# Substitutions in a nanobody against a Spirochaetota glutaredoxin-domain protein

The target was a glutaredoxin domain-containing protein from Spirochaetota. Its site was a largely hydrophobic surface formed by the region around the CXXC motif and the neighbouring loops. All structures and binding effects described here were computed from modelled complexes, and none was measured.

Target sequence: MNLENLSIKEKEGLRKDHEIMVYALSTCIFCKKALAFLDANHFTYKYLFIDLIPFESKNAIKKELSERFKENVIFPFMVIDARKHLIGFIESEWKMALGA

Starting nanobody (VHH): EVQLVESGGGVVQPGRSLRLSCAASGFLDEDEYMHWVRQAPGKGLEWIGNISSSGSTNYNPSLKSLVTISRDDSTNTLYLQMNSLRAEDTAIYYCARGPYYNGSPERILHFLQYWGKGTLVTVSS

Predicted complex (target, then binder):
């Protein structure tokens, strides 16, 4: 799926030491906590609420993430530097992964 | 699109019972569970329990004797029955939907995907 045609949002912060992409659901409490964590720690990141894009695009992204990372797609799904991933927002794990 | 709407909250006196409802729209997959979660003022989220599509229930051991979760497939509605309410049961009560996950109550919370907006229950004299 070509992500360039989707409403990917960008948030700029002072920390740019990682390339961060977060796939999320707009009604998910832990997705909101994850974005708040990134904001509070001043990370630059991109994010996409996949429940707010067309159904076919949502399914394509879920399939790509599942196949690429060999992982059950559970939101928030964070991709770090295009090669590492975390599922679910567990603050200690995100702190360790991002050096926060 | 999945939508979850809780209802039945309000102000209730200690010792009373209350039943909360969650109206779910959209189809639930066979592998998905419906959950109840609460958050008392100034506290973290506390997982109450879940129910499978087949009606099997699991409860937070600390709350097991205080609550009953049930569902009505014909109306796609989830229920939480709470008895002998106490002031410490004051909280926002959420329903949520997520895949099966075998783990501690705290860890289960991190994998809940769709959430309702919650309904406030205040237990006060």
């Amino acid at each position: 799926m070509n992500l360039e045609n989707l409403s990917i949002k960008e948030k700029e912060g002072l920390r740019k030491d990682h390339e961060i992409m977060v796939y999320a659901l707009s009604t998910c409490i832990f997705c909101k906590k994850a974005l708040a964590f990134l904001d509070a720690n001043h990370f630059t990141y991109k994010y996409l609420f996949i429940d707010l894009i067309p159904f076919e695009s949502k399914n394509a992204i879920k399939k790509e993430l599942s196949e690429r990372f060999k992982e059950n797609v559970i939101f928030p799904f964070m991709v770090i530097d295009a090669r590492k991933h975390l599922i679910g927002f567990i603050e200690s794990e995100w702190k360790m992964a991002l050096g926060a | 699109e999945v939508q979850l709407v809780e209802s039945g909250g309000g102000v209730v006196q200690p010792g009373r019972s209350l039943r909360l409802s969650c109206a779910a729209s959209g189809f639930l997959d066979e592998d998905e569970y419906m959950h109840w979660v609460r958050q008392a003022p100034g506290k973290g989220l506390e997982w109450i329990g879940n129910i499978s599509s087949s009606g099997s229930t699991n409860y937070n051991p600390s709350l097991k004797s205080l609550v009953t979760i049930s569902r009505d497939d014909s109306t796609n509605t989830l229920y939480l029955q709470m008895n002998s309410l106490r002031a410490e049961d004051t909280a926002i009560y959420y329903c949520a939907r997520g895949p099966y996950y075998n783990g501690s109550p705290e860890r289960i919370l991190h994998f809940l995907q769709y959430w309702g907006k919650g309904t406030l229950v205040t237990v006060s004299s």

Numbering ran sequentially along each chain, not by an antibody scheme. The starting binder used CDR3 to reach target L25, F30, I74, F75, I87, F89, I90 and E93, while its framework residues L45, Y94 and W115 covered target C28, I29 and F30. Each mutant was made from the running best and compared with it, and substitutions were carried forward only where stated.

## 1. L112F

L112F in CDR3 was predicted to weaken binding severely. The leucine had only grazed target C28, and with phenylalanine the binder could not be placed reliably. So light a contact did not explain the loss, although the ring may have disturbed the shape of the loop.

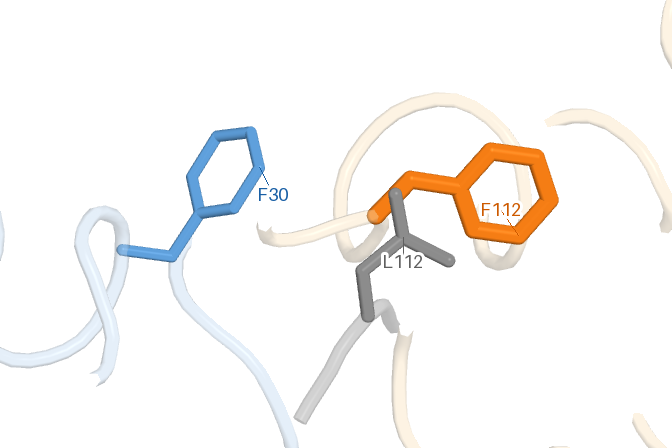
L112F is shown near target F30, with the old side chain in gray, the new one in orange and the target in blue. Dashes in these pictures mark polar contacts in a single prediction; some don't hold up in repeat predictions, and the text doesn't count them.

## 2. L109Y

The L109Y mutant was far less likely to bind, by the model. Binder L109 in CDR3 had rested against the ring of target F30, whereas the mutant had no dependable binding position. Tyrosine, larger and tipped with a hydroxyl, may have fitted that hydrophobic spot poorly.

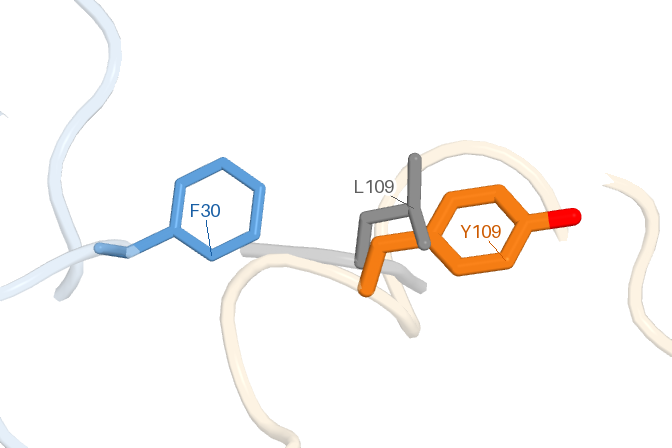
L109Y is shown beside target F30.

## 3. Y114T

Y114T in CDR3 was expected to help, and it became part of the running best. Tyrosine had lain against target L25, while threonine only brushed target L25 and T27. Next door, binder W115 gained a hydrogen bond from its backbone to that of target T27. The smaller residue may have let the two main chains pair up, outweighing the lost packing.

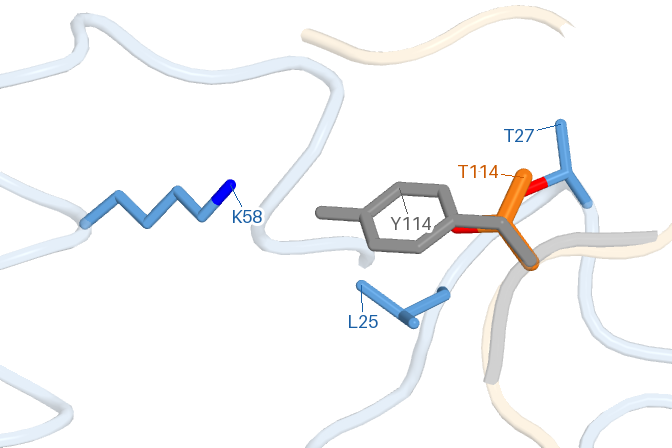
Y114T is shown with target L25, T27 and K58.

## 4. L109D+L112N

The predicted effect of L109D+L112N was strongly negative. These CDR3 leucines had contacted target F30 and, faintly, C28, respectively, and their polar replacements left no credible complex. Burying a charged aspartate against a phenyl ring would be costly, but the two substitutions could not be judged separately.

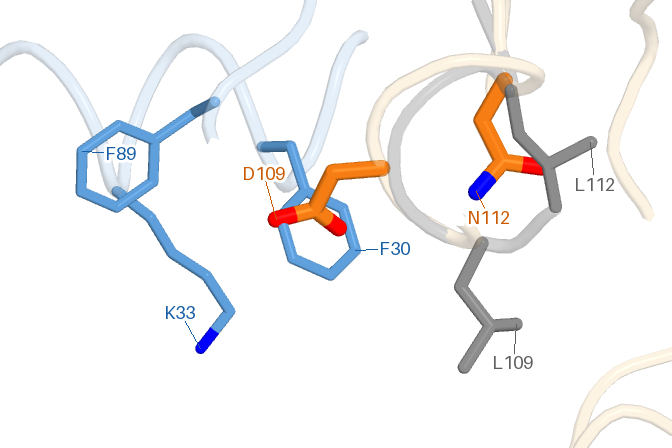
L109D+L112N is laid onto the earlier design's pose, with target F30, K33 and F89.

## 5. Q113V

Q113V was predicted to be very harmful. Binder Q113 in CDR3 had nestled among target L25, I74 and F75 and hydrogen-bonded to the F75 backbone. With valine, the model found no convincing arrangement. A short, branched hydrocarbon lacks both the reach and the amide of glutamine, which probably left the target backbone without its partner.

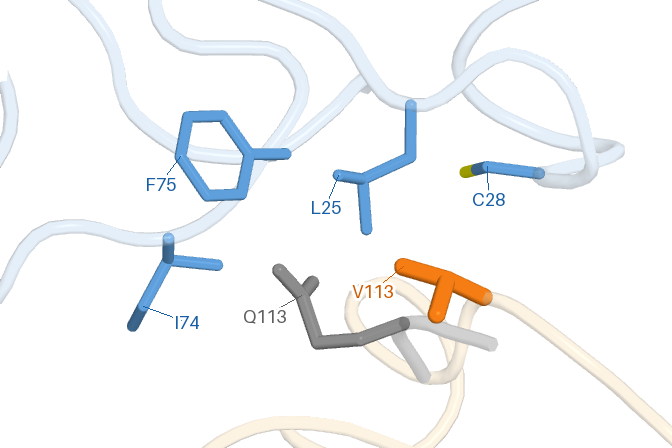
Q113V is shown among target L25, C28, I74 and F75.

## 6. L112W

L112W was expected to hurt badly. As with phenylalanine, a marginal contact with target C28 gave way to an uncertain placement of the whole binder. The two aromatic substitutions suggested that this CDR3 position had little room for a ring, perhaps because leucine supported the loop itself.

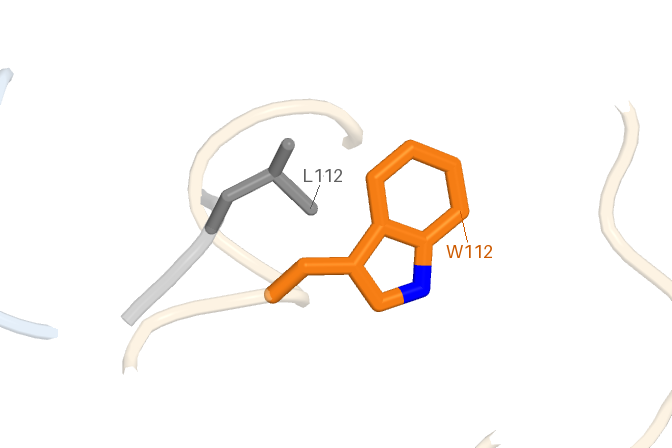
L112W is shown with no target residue close enough to be drawn.

## 7. P99A

P99A in CDR3 was predicted to weaken binding. Proline had touched target I74, but alanine made no lasting contact, and the salt bridge from binder R107 to target E93 also disappeared. Proline restricts the backbone, so the substitution may have loosened the loop as well as removing a small hydrophobic contact.

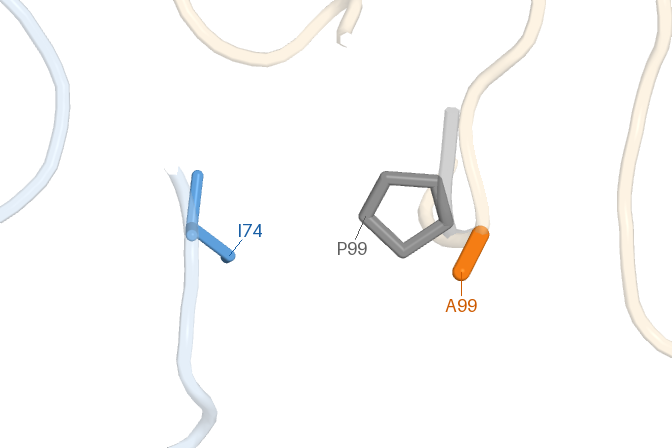
P99A is shown beside target I74.

## 8. L28I+N58E

L28I+N58E was predicted to be harmless but brought no gain, so it was not kept. Binder positions 28 in CDR1 and 58 in CDR2 had no persistent contact with the target before or after. This fitted an interface built from CDR3 and the framework.

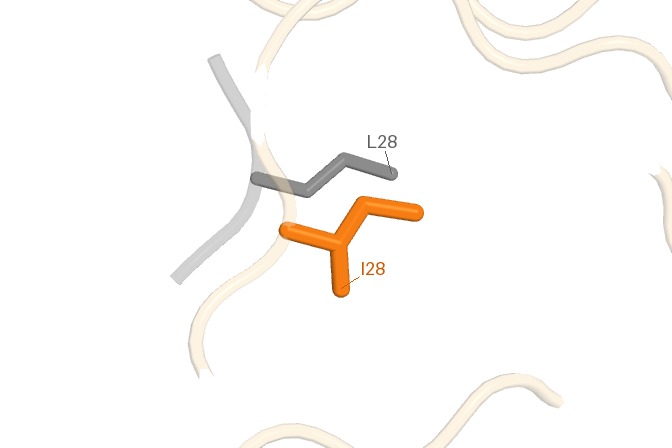
L28I is shown with no target residue near enough to appear.

## 9. Q113P

With Q113P, the nanobody was much less likely to bind, by the model. Glutamine's contacts with target L25, I74 and F75 gave way to a poorly defined complex. Proline has no side-chain group that could bond to the F75 backbone, and its ring may also have bent CDR3.

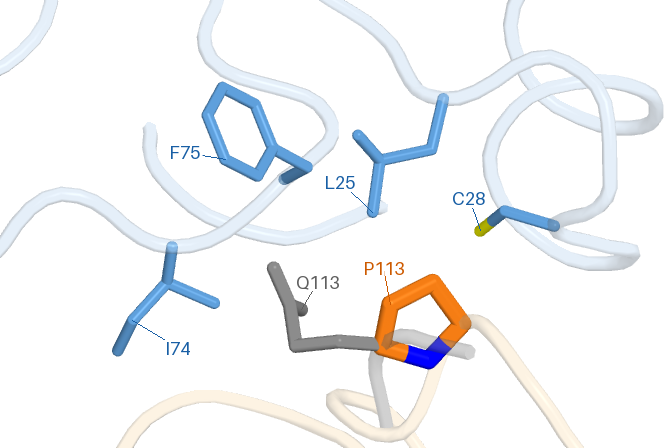
Q113P is shown among target L25, C28, I74 and F75.

## 10. H110V

H110V in CDR3 was predicted to strengthen binding and joined Y114T in the running best. Histidine had contacted target F30, F89 and I90, with a hydrogen bond to the F89 backbone. Valine kept F30 and I90 and met G88 in place of F89. The gain came despite losing both that hydrogen bond and the salt bridge from binder R107 to target E93. A compact nonpolar side chain probably fitted this patch better and was easier to bury.

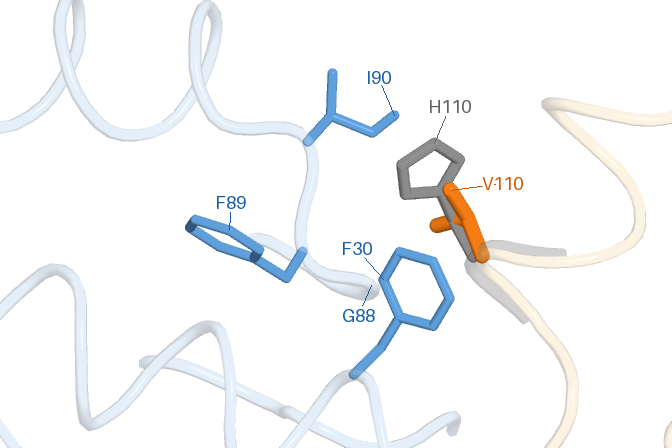
H110V is shown with target F30, G88, F89 and I90.

## 11. Q113Y

Q113Y had a strongly negative predicted effect. Tyrosine kept target L25 and F75, including a hydrogen bond to the F75 backbone. It exchanged I74 for C28 and added a main-chain hydrogen bond with target I29, but the binder shifted.

In the new position, binder D29 formed salt bridges with target K58 and K62, and binder D31 with K62. Meanwhile, binder L45 and L109 left target F30, and binder Y94 left target I29. The bulky ring seemed to have levered the binder off hydrophobic contacts that the new charge pairs could not replace.

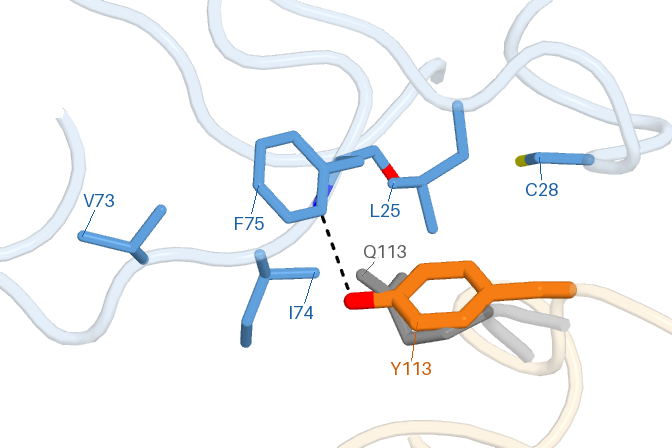
Q113Y is shown among target L25, C28, V73, I74 and F75.

## 12. Y101L+T114Y

Y101L+T114Y was predicted to be helpful, and both CDR3 substitutions were carried forward with H110V, undoing Y114T. Binder position 101 made no stable target contact as either residue. The restored Y114 lay against target L25, where threonine had only skimmed L25 and T27.

Binder F111 regained a contact with target I87, and binder W115 exchanged its main-chain pairing with target T27 for another backbone hydrogen bond to that residue. Neither substitution could take the credit alone. Since threonine had earlier been preferred, an indirect effect of L101 on the loop was plausible but untested.

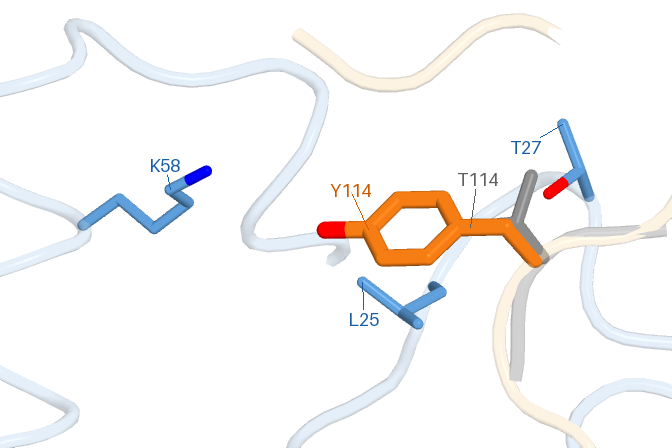
T114Y is shown with target L25, T27 and K58.

## 13. L109A

L109A was expected to hurt. Alanine scarcely reached target F30, which leucine had covered. Also lost were the contacts of binder E1 with target D51 and binder F111 with target I87, and the hydrogen bond from binder W115 to target T27. A methyl group was probably too small to keep this part of CDR3 seated.

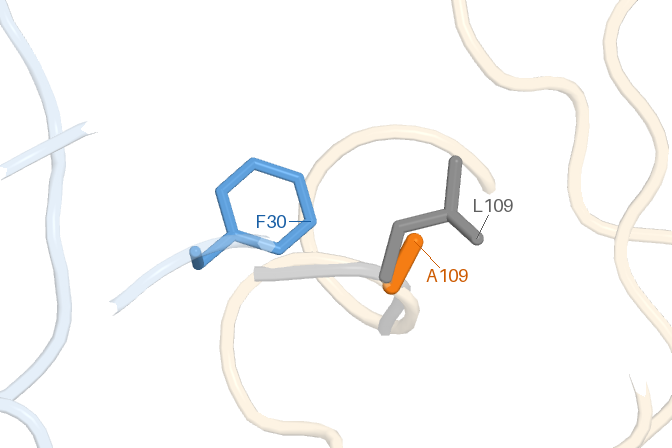
L109A is shown beside target F30.

## 14. Q113V

Q113V, now made in the updated running best, was again predicted to weaken binding greatly. Glutamine had still joined target L25, I74 and the F75 backbone, and valine again gave no trustworthy complex. The substitutions at binder positions 101 and 110 had apparently not eased the dependence on Q113.

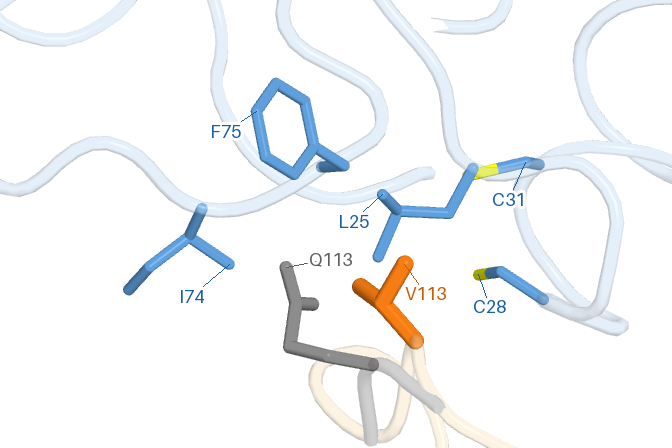
Q113V is laid onto the earlier design's pose, with target L25, C28, C31, I74 and F75.

## 15. V110F

The V110F mutant was far less likely to bind, by the model. Phenylalanine kept target F30 but contacted I90 instead of G88. Binder E1 lost target D51, and binder W115 lost its hydrogen bond to target T27. Since valine also outdid histidine, small size seemed to matter here, perhaps because it allowed a close approach to the glycine.

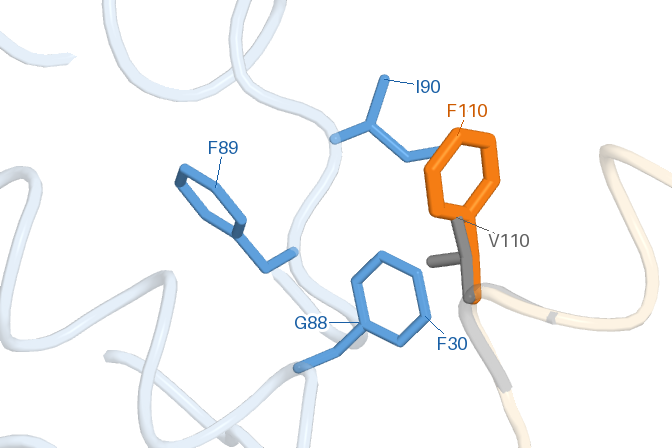
V110F is shown with target F30, G88, F89 and I90.

## 16. Y114D

The predicted effect of Y114D was neutral, and tyrosine stayed. Aspartate made only glancing contact with target L25 and T27, whereas the ring had leaned on L25. That packing apparently contributed little, consistent with the earlier result for threonine.

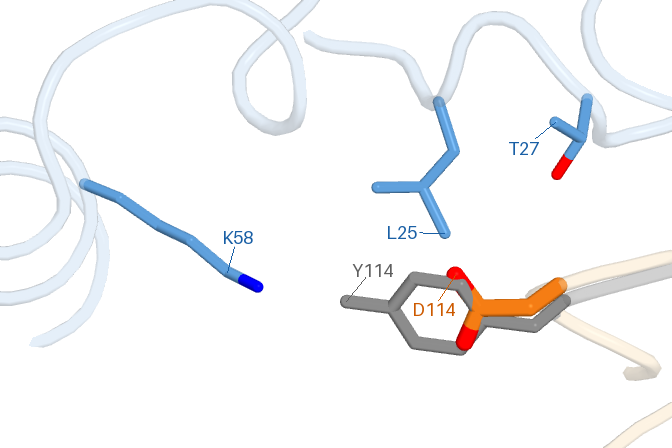
Y114D is shown with target L25, T27 and K58.

## 17. L109Y

L109Y was predicted to be very harmful in this background too. This time tyrosine contacted target F30, as leucine had. However, binder E1 lost both its contact with target D51 and its salt bridge with target K58, and binder W115 lost its hydrogen bond to target T27. Making room for the larger ring may have strained the interface elsewhere.

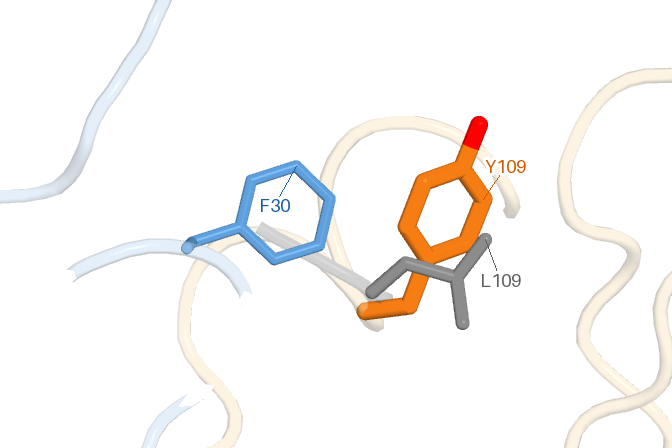
L109Y is shown next to target F30.

## 18. F111I

F111I in CDR3 had a negative predicted effect. Phenylalanine had spanned target I74, I87 and G88, while isoleucine reached only I74. Both are hydrophobic, so the breadth of the ring was probably what bridged the target's loop and strand.

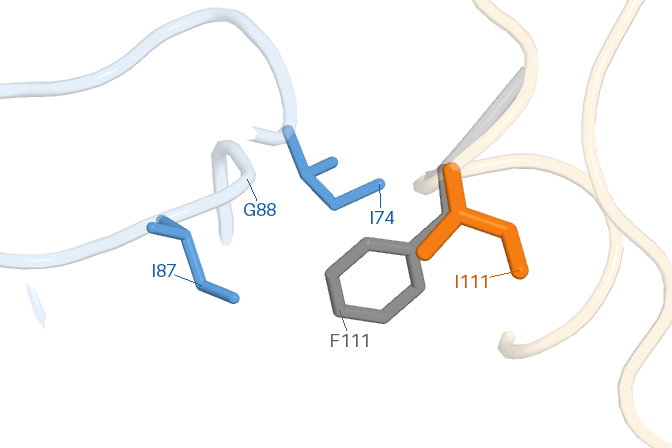
F111I is shown with target I74, I87 and G88.

## The final design

The overall best was mutant 12, which differed from the start by Y101L+H110V. It was far more likely to bind than the starting nanobody, by the model, and its interface was predicted with confidence.

Final sequence: EVQLVESGGGVVQPGRSLRLSCAASGFLDEDEYMHWVRQAPGKGLEWIGNISSSGSTNYNPSLKSLVTISRDDSTNTLYLQMNSLRAEDTAIYYCARGPYLNGSPERILVFLQYWGKGTLVTVSS

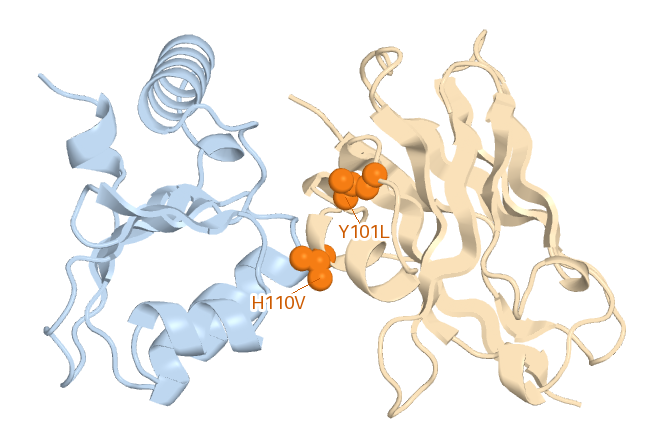
The whole final complex is shown with the target in pale blue, the binder in pale orange and the side chains that differ from the start as orange spheres.

## What this target wanted from a binder

The predictions favored a closely fitted hydrophobic CDR3 around one polar anchor. That anchor was binder Q113, which lay among target L25, I74 and F75 and bonded to the F75 backbone. Around it, they favored a medium-sized aliphatic leucine at binder position 109 against target F30, a compact valine at 110 against target F30 and G88, and a broad aromatic ring at 111 across target I74, I87 and G88. Binder P99 and L112 were best retained, possibly for loop shape, whereas position 114 accepted quite different side chains.

In the framework, binder L45, Y94 and W115 covered the target from T27 to F30, and binder E1 met target D51 and K58, although none of these was varied.

The predictions argued against aromatic rings at binder positions 109, 110 and 112, trimming 109 or 111, making both leucines polar together, and replacing Q113 with valine, proline or tyrosine. Overall, they favored preserving the packing around target I29 and F30 over gaining salt bridges at its expense.